# An antibody Fv against an ArsR family regulator

The target was an ArsR family transcriptional regulator from Pseudomonadota. Its site was a surface of β-strands flanked by helices and loops, bearing both charged and nonpolar side chains.

Target sequence: MAVLTENIDLAALHKSASEACSVLKVLANTDRLLLLCQMSQNEYSVRGLEELTGIKQPTLSQQLTVLRNMEMVSTRREGKQIFYRIVSMEALAIMKVLYELYCKDGKGSKGYENDN

Starting Fv: VH: QVQLVQSGAEVKKPGSSVKVSCKASGGEHGNIDAGWVRQAPGQGLEWVGSVEPDEGKTNYARKFQGRVTITADKSSNIAYMELTSLRFEDTAVYYCARQLIWERPRRRGLKSVYLDVWGQGTTVTVSS VL: QSALTQPPSASGSPGQSVTISCTGTYNDIGRYKVFSWYQQHAGKVPKLMIFENFFLASGVPDRFSGSKSGNTASLTVSGLQAEDEADYYCSSYDNSLKTLVFGGGTKLTVL

Backbone model:
Amino acid sequence: MAVLTENIDLAALHKSASEACSVLKVLANTDRLLLLCQMSQNEYSVRGLEELTGIKQPTLSQQLTVLRNMEMVSTRREGKQIFYRIVSMEALAIMKVLYELYCKDGKGSKGYENDN
Amino acid sequence: QVQLVQSGAEVKKPGSSVKVSCKASGGEHGNIDAGWVRQAPGQGLEWVGSVEPDEGKTNYARKFQGRVTITADKSSNIAYMELTSLRFEDTAVYYCARQLIWERPRRRGLKSVYLDVWGQGTTVTVSS
Amino acid sequence: QSALTQPPSASGSPGQSVTISCTGTYNDIGRYKVFSWYQQHAGKVPKLMIFENFFLASGVPDRFSGSKSGNTASLTVSGLQAEDEADYYCSSYDNSLKTLVFGGGTKLTVL
């Protein structure tokens, strides 16, 4: 429960705003948004993500590194493959809102709705 | 699609040993990271341990240290759990399960571990 | 005696919602961060329901949901059905002991 009072802790408010801004910065990139969209549905290897999104190397690896360093995704090793999945509840919640606003009910026909 | 099939039920005397096998099949990646869980009659689930498939690093619950040996044979996709110096309270169903381990880089050393596919269980009864 | 504490029982009527809690007994910030939930019908093997605090395992109906606040995880079953009657176990990796831990289990009864 978050309560704002006349004596609110400005340091806490700034911290919360900074954390939210960090999430938004990660999402403000088309490639990262597409990758997170796929990873919200399942875990995928690097090759699987390349096939599903069409994002090629070296860009794919660069974007996955950003996502991992910002703790948006976690990794699992299986043999020589590394699998990725979304781990940020904040990012997932924002992506659901974006889906509702841009893609649900065919509203996203303006070129950013993805066929599943 | 991954299936885990365990060896059959065992009746053992106190002080003896039991070795339970767990064979993985049906998966496209082959190898599994098996974890072992037991359940005594009328009781809850209890972690026994696991072994990392590539490096052989073991993970045994404190309660079983010194009595349990968990191994895996990558060529056959069979994991084994051996429990020695059996006691009456070791009577339980022993499960193998596929262990999935996820890591977060910023929190190095923090892990998320869960068991997504379970074997049918092996009943081990320790009686005189 | 488990490091993860669950109520021993819970109940609800068909159509209601029931929430089962799972609380770490240690206040160490590094121990119990990520939870999973297992369902076990009488005489059957356990089945993964929730992993990574809130993700549904494959084939699990979306009337099951998971959440976490601090070192307390919650499993909520909405629209309760007779087949939901089972034992439910939470689990988390203890990052200090480097071992997996299960809660003591909660028997859910559908009235």

Every structure and every verdict on binding here came from computation, not from experiment. The prefixes H: and L: mark the binder's heavy and light chains, and unprefixed residues belong to the target. Numbering runs sequentially along each chain and follows no antibody scheme. A script made each set of mutations in the best design so far, called the parent.

In the starting model, CDR-H3 lay along the strands, where H:Glu103 formed a backbone hydrogen bond with Thr75. CDR-L2 covered a nonpolar patch around Met89 and Leu92.

## 1. H:Trp102 and H:Arg104

The first design had arginine in place of H:Trp102 and isoleucine in place of H:Arg104, both in CDR-H3. The tryptophan had nestled among Glu43, Ser74, Thr75, Arg76, Phe83, Tyr84 and Arg85, while H:Arg104 had rested on Val87.

For predicted binding, the pair was detrimental, and the starting Fv remained the parent. The variant could not be placed reliably on the target. Exchanging a broad aromatic ring for a positive charge near Arg76 and Arg85 was the likeliest cause, although neither mutation was tested alone.

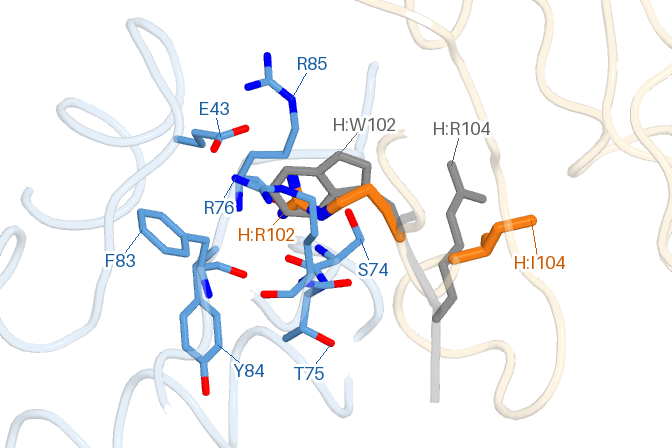
Arginine at H:102 and isoleucine at H:104, overlaid on the parent's pose near Glu43, Arg76, Phe83 and Arg85, with old side chains gray, new ones orange and target residues blue. Dashes in these pictures mark polar contacts in a single prediction; the text counts only contacts that most of the models share.

## 2. H:Pro105 and L:Phe51

Alanine was put in place of both H:Pro105, which had lain against Arg68, and the framework residue L:Phe51, which had leaned on Arg85.

As modelled, the binder far outperformed the parent and replaced it. The pose shifted: H:Ala105 met Glu71, and L:Ala51 only grazed Arg85. H:Arg104 reached Ser74, while hydrogen bonds joined H:Tyr114 to Arg85 and L:Tyr32 to Glu71. A freer loop backbone, more room around Arg85, or both may have let the Fv settle differently.

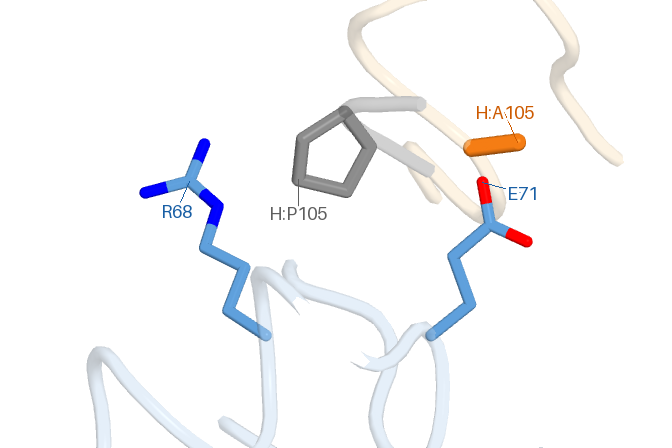
Alanine in place of H:Pro105, with Arg68 and Glu71.

## 3. H:Ala105 and H:Tyr114

Leucine went in place of H:Ala105, the neighbour of Glu71, and glycine in place of H:Tyr114, a hydrogen-bond partner of Arg85.

The model suggested far lower affinity than before, so design 2 was kept. No dependable complex emerged. Leucine may have crowded the loop, and glycine, besides removing a partner for Arg85, may have loosened the base of CDR-H3.

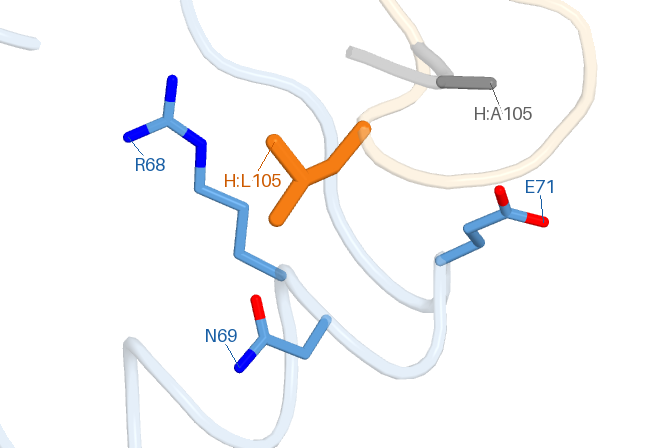
Leucine in place of H:Ala105, overlaid on the parent's pose beside Arg68, Asn69 and Glu71.

## 4. H:Ile101 and L:Ala51

This design carried threonine in place of H:Ile101, which had skimmed Thr75 and Arg76, and the original phenylalanine in place of L:Ala51, which had scarcely reached Arg85.

The binder was predicted to hold the target less well than the parent and was dropped. Threonine stayed as peripheral as isoleucine. Phenylalanine again pressed on Arg85, which lost its hydrogen bond to H:Tyr114 and its salt bridge to L:Glu52. The ring probably displaced better-suited polar partners.

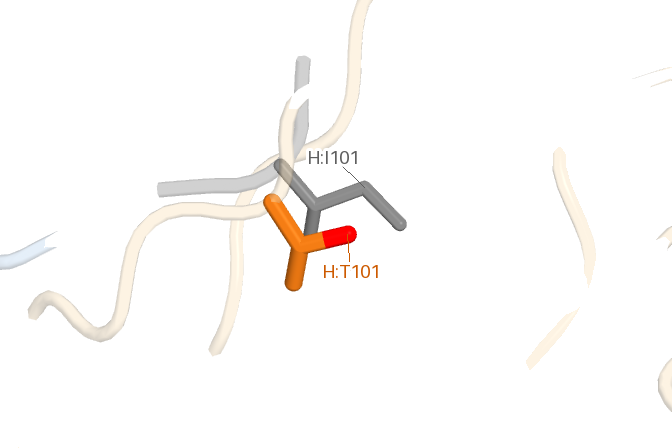
Threonine in place of H:Ile101, with no target residue near enough to draw.

## 5. H:Arg108 and L:Ala51

Alanine stood in place of H:Arg108, formerly salt-bridged to Glu71, and asparagine in place of L:Ala51, at the fringe of Arg85.

The model reported impaired binding, and the parent stayed. Asparagine hydrogen-bonded to Arg85, but Glu71 lost both the salt bridge and its bond to L:Tyr32. The gain apparently did not repay those losses.

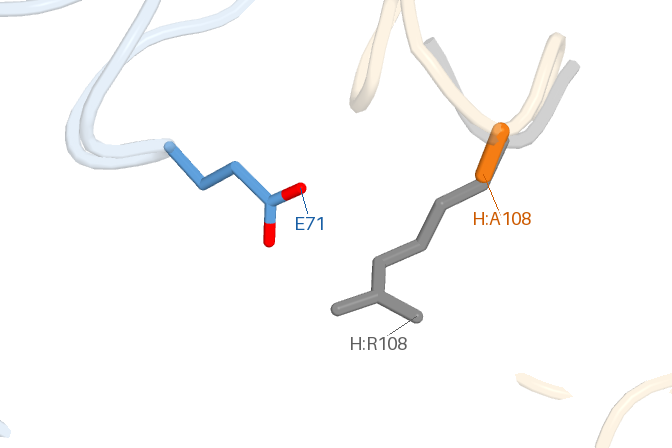
Alanine in place of H:Arg108, with Glu71.

## 6. H:His29, L:Ala51 and L:Phe55

Phenylalanine was put in place of both H:His29 and L:Ala51, and leucine in place of L:Phe55. The CDR-H1 histidine had no lasting contact in this parent, the alanine had brushed Arg85, and the CDR-L2 ring had covered Arg85 and Ile86.

Introducing these mutations lowered predicted binding, and none was kept. In a shifted pose, H:Phe29 met Glu78 and L:Leu55 retained only Arg85. As in design 4, L:Phe51 lay against Arg85 while H:Tyr114 and L:Glu52 lost their bonds to it, strengthening the case for crowding.

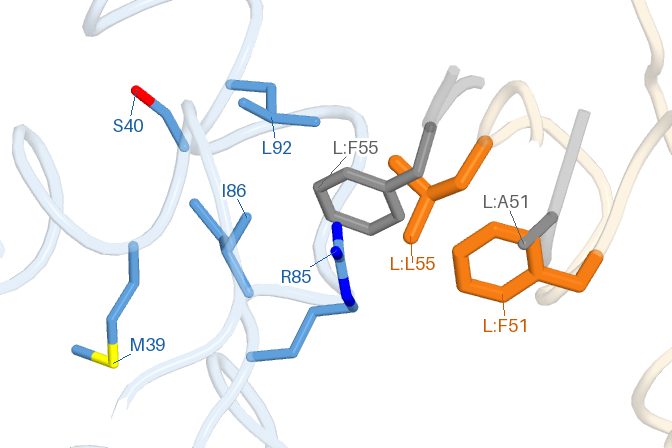
Leucine at L:55 and phenylalanine at L:51, with Met39, Arg85, Ile86 and Leu92.

## 7. H:Glu28, H:Tyr114 and L:Asn53

Aspartate went in place of H:Glu28 and L:Asn53, which had lightly touched Glu78 and Met89 respectively. Glutamate went in place of H:Tyr114, which had hydrogen-bonded to Arg85.

For computed binding, the set was beneficial, and this design became the parent. H:Glu114 formed a salt bridge with Arg85, and L:Glu52 gained a hydrogen bond to Ser74, although L:Tyr32 released Glu71. Neither aspartate made substantial contact, so charge pairing at Arg85 was the most plausible contributor, though it was not isolated.

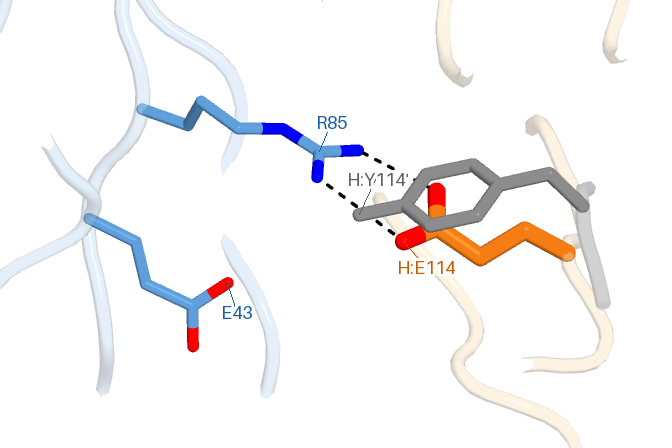
Glutamate in place of H:Tyr114, with Glu43 and Arg85.

## 8. L:Arg31, L:Tyr32 and L:Phe54

CDR-L1 received histidine in place of L:Arg31 and arginine in place of L:Tyr32, neither then in steady contact. CDR-L2 received glutamate in place of L:Phe54, which had spanned Val87, Met89 and Leu92.

On assessment in the model, the binder underperformed the parent and was set aside. The CDR-L1 positions remained unengaged, and glutamate kept only Met89. A carboxylate was presumably a poor cover for this nonpolar patch.

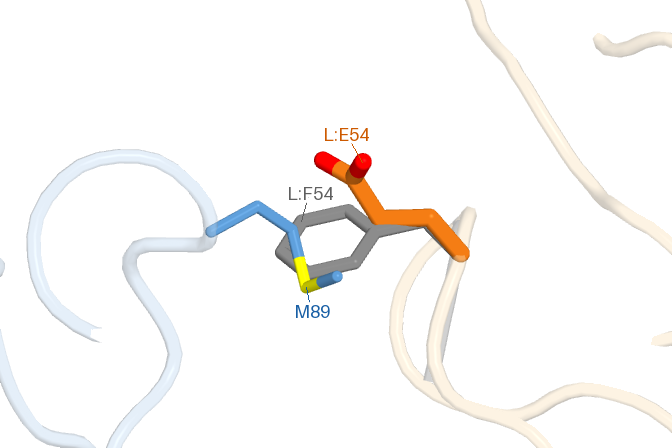
Glutamate in place of L:Phe54 beside Met89, with the parent overlaid on the new pose.

## 9. H:Trp102, H:Arg104 and L:Phe55

The mutations were tyrosine in place of H:Trp102, glycine in place of H:Arg104 and leucine in place of L:Phe55. The tryptophan had stretched across the strands, the arginine had touched Ser74 and Val87, and the phenylalanine had met Asn42 and Arg85.

The calculation suggested weaker affinity, leaving design 7 as parent. Tyrosine hydrogen-bonded to Glu43 and Arg76 but gave up Phe83 and Tyr84. Glycine lost Val87, and leucine lost Asn42. The new hydrogen bonds seemed not to compensate for the reduced packing.

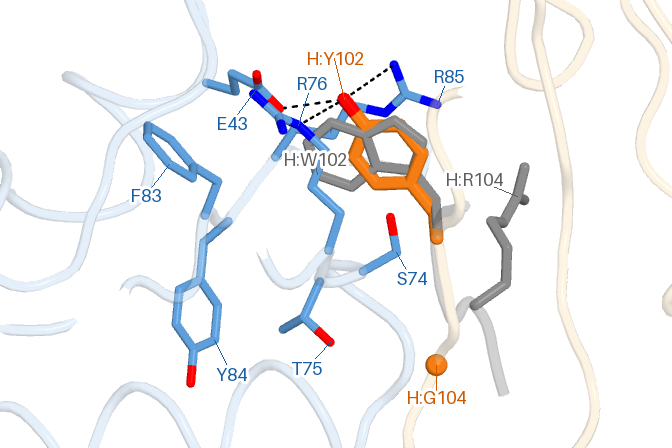
Tyrosine at H:102 and glycine at H:104, with Glu43, Ser74, Arg76, Phe83, Tyr84 and Arg85.

## 10. H:Ile101, H:Arg106 and L:Glu52

Leucine stood in place of the peripheral H:Ile101, aspartate in place of H:Arg106, and arginine in place of L:Glu52. H:Arg106 had sat near the like-charged Arg68, while L:Glu52 had bonded to Ser74 and paired with Arg85.

This binder was expected to adhere far worse than the parent and was discarded. Its placement was too uncertain to reveal contacts. Reversing the charge beside Arg85 probably cost more than any relief of repulsion near Arg68 could return.

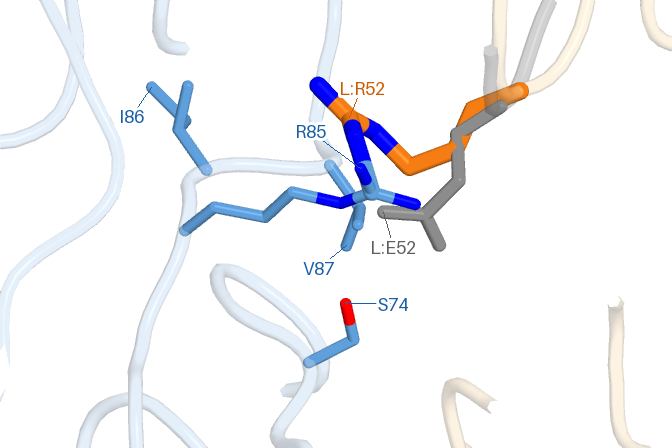
Arginine in place of L:Glu52, with Ser74, Arg85, Ile86 and Val87.

## 11. H:Arg104, H:Arg107 and L:Phe54

This design had histidine in place of H:Arg104, glutamine in place of H:Arg107 and serine in place of L:Phe54. The first had rested on Ser74 and Val87, the second had grazed Asn69, and the third had covered the nonpolar patch.

The computed result was impaired binding, and the parent was retained. The pose moved, histidine only skimmed Ser74, glutamine found no stable partner, and serine reached Met89 alone. H:Arg106 took over the Glu71 salt bridge from H:Arg108, but H:Trp102 lost Phe83. Diminished nonpolar contact was again a likely explanation.

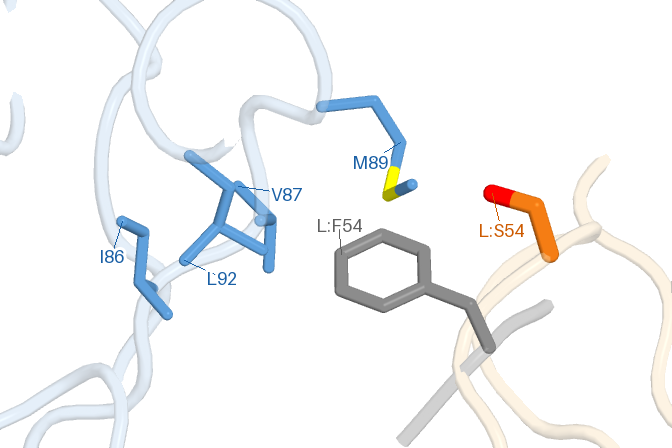
Serine in place of L:Phe54, with Ile86, Val87, Met89 and Leu92.

## 12. H:Ile101, H:Ala105 and H:Arg108

CDR-H3 received phenylalanine in place of H:Ile101, serine in place of H:Ala105 and isoleucine in place of H:Arg108. H:Ile101 had brushed Thr75 and Arg76, whereas the other two had engaged Glu71, by packing and by a salt bridge respectively.

Introducing the three raised predicted binding, giving a new parent. Serine kept the packing and added a hydrogen bond to Glu71. H:Ile108 made no lasting contact, but H:Arg107 assumed the salt bridge, and H:Phe101 remained marginal. The advantage plausibly came from Glu71 gaining a hydroxyl partner while still having a positive one.

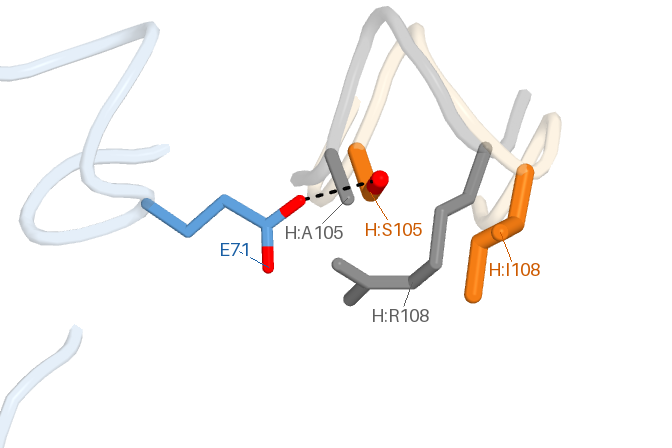
Serine at H:105 and isoleucine at H:108, with Glu71.

## 13. H:Leu100 and L:Leu56

Phenylalanine went in place of H:Leu100, which had lain against Arg76, and aspartate in place of L:Leu56, a CDR-L2 residue without a steady target partner.

The pair was detrimental to modelled binding and was not carried forward. Phenylalanine still met Arg76, and aspartate remained unengaged. The contacts did not explain the decline.

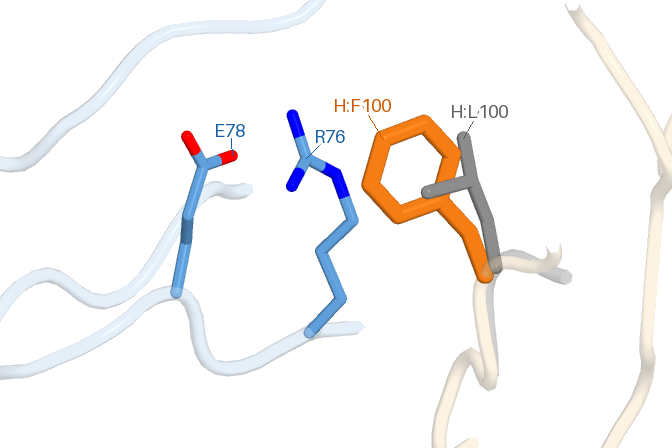
Phenylalanine in place of H:Leu100, with Arg76 and Glu78.

## 14. L:Ala51 and L:Glu52

Leucine was put in place of L:Ala51, which had just reached Arg85, and isoleucine in place of L:Glu52, the polar partner of Ser74 and Arg85.

In the prediction, the binder fell far short of the parent, which stayed. Both new side chains pressed against Arg85, and isoleucine also met Val87, but the glutamate's salt bridge and hydrogen bond were gone. L:Phe54 also left Val87 and Ser88. Surrounding a charged group with hydrocarbon while removing a countercharge was probably costly.

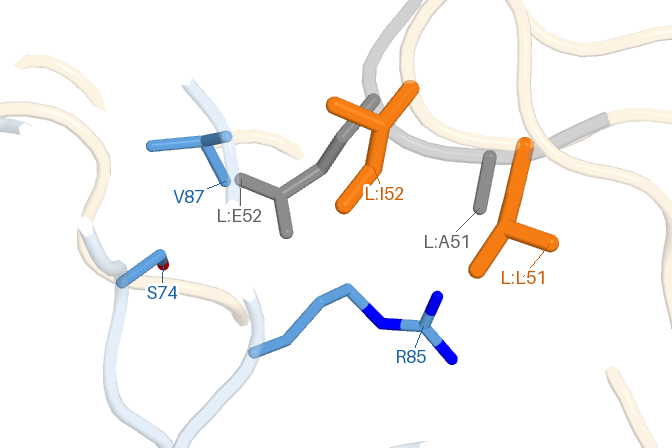
Leucine at L:51 and isoleucine at L:52, with Ser74, Arg85 and Val87.

## 15. H:Ser105 and L:Phe54

Proline returned in place of H:Ser105, which had bonded to Glu71. Isoleucine went in place of L:Phe54, which had covered Val87, Ser88, Met89 and Leu92.

The model put affinity far below the parent's, and both mutations were dropped. Proline lay against Arg68 instead of Glu71, and isoleucine kept the patch except for Leu92. The missing hydrogen bond, a stiffer loop and the shorter nonpolar reach could each have contributed.

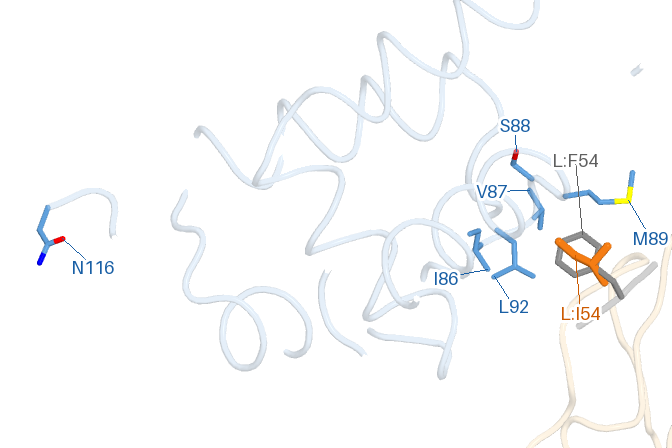
Isoleucine in place of L:Phe54, with Val87, Ser88, Met89 and Leu92.

## 16. H:Phe101, L:Ala51 and L:Phe54

The mutations were glutamine in place of H:Phe101, tryptophan in place of L:Ala51 and asparagine in place of L:Phe54. The first had skimmed Thr75 and Arg76, the second had brushed Arg85, and the third had spanned the nonpolar patch.

The binder bearing them was predicted to grip far less well than the parent and was rejected. The pose shifted, with glutamine still marginal, tryptophan against Arg85 and asparagine hardly reaching Met89. L:Phe55 moved onto the patch, abandoning Asn42 and Arg85, and L:Glu52 lost its bond to Ser74. Crowding at L:51 and loss of the L:54 ring probably acted together.

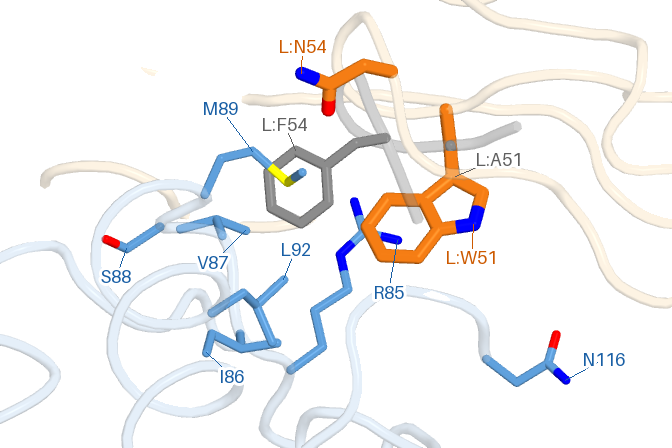
Asparagine at L:54 and tryptophan at L:51, with Arg85, Val87, Met89 and Leu92.

## What the target wants from a binder

Design 12 was the best overall, with a confidently modelled interface and far better predicted binding than the start. It carried H:Asp28, H:Phe101, H:Ser105, H:Ile108, H:Glu114, L:Ala51 and L:Asp53.

Final Fv: VH: QVQLVQSGAEVKKPGSSVKVSCKASGGDHGNIDAGWVRQAPGQGLEWVGSVEPDEGKTNYARKFQGRVTITADKSSNIAYMELTSLRFEDTAVYYCARQLFWERSRRIGLKSVELDVWGQGTTVTVSS VL: QSALTQPPSASGSPGQSVTISCTGTYNDIGRYKVFSWYQQHAGKVPKLMIAEDFFLASGVPDRFSGSKSGNTASLTVSGLQAEDEADYYCSSYDNSLKTLVFGGGTKLTVL

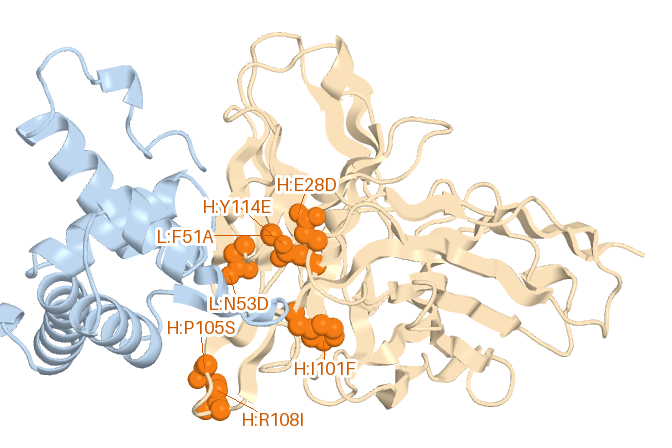
The whole final complex, with the target pale blue, the binder pale orange and side chains that differ from the start as orange spheres.

Because mutations always came in groups, preferences at single positions remained inferences. The predictions favored two aromatic anchors: tryptophan at H:102 across the strands, and phenylalanine at L:54 over Val87, Met89 and Leu92. Packing by H:Leu100, H:Arg104 and L:Phe55 supported them, as did the backbone bond from H:Glu103 to Thr75.

Around Arg85, the predictions favored carboxylates at L:52 and H:114, with a small alanine at L:51 leaving them room. At Glu71, they favored a small hydrogen-bond donor at H:105 and a nearby arginine, which more than one loop position could supply.

They disfavored designs that replaced either anchor, enlarged L:51, put a positive or nonpolar side chain at L:52, or placed proline or leucine at H:105.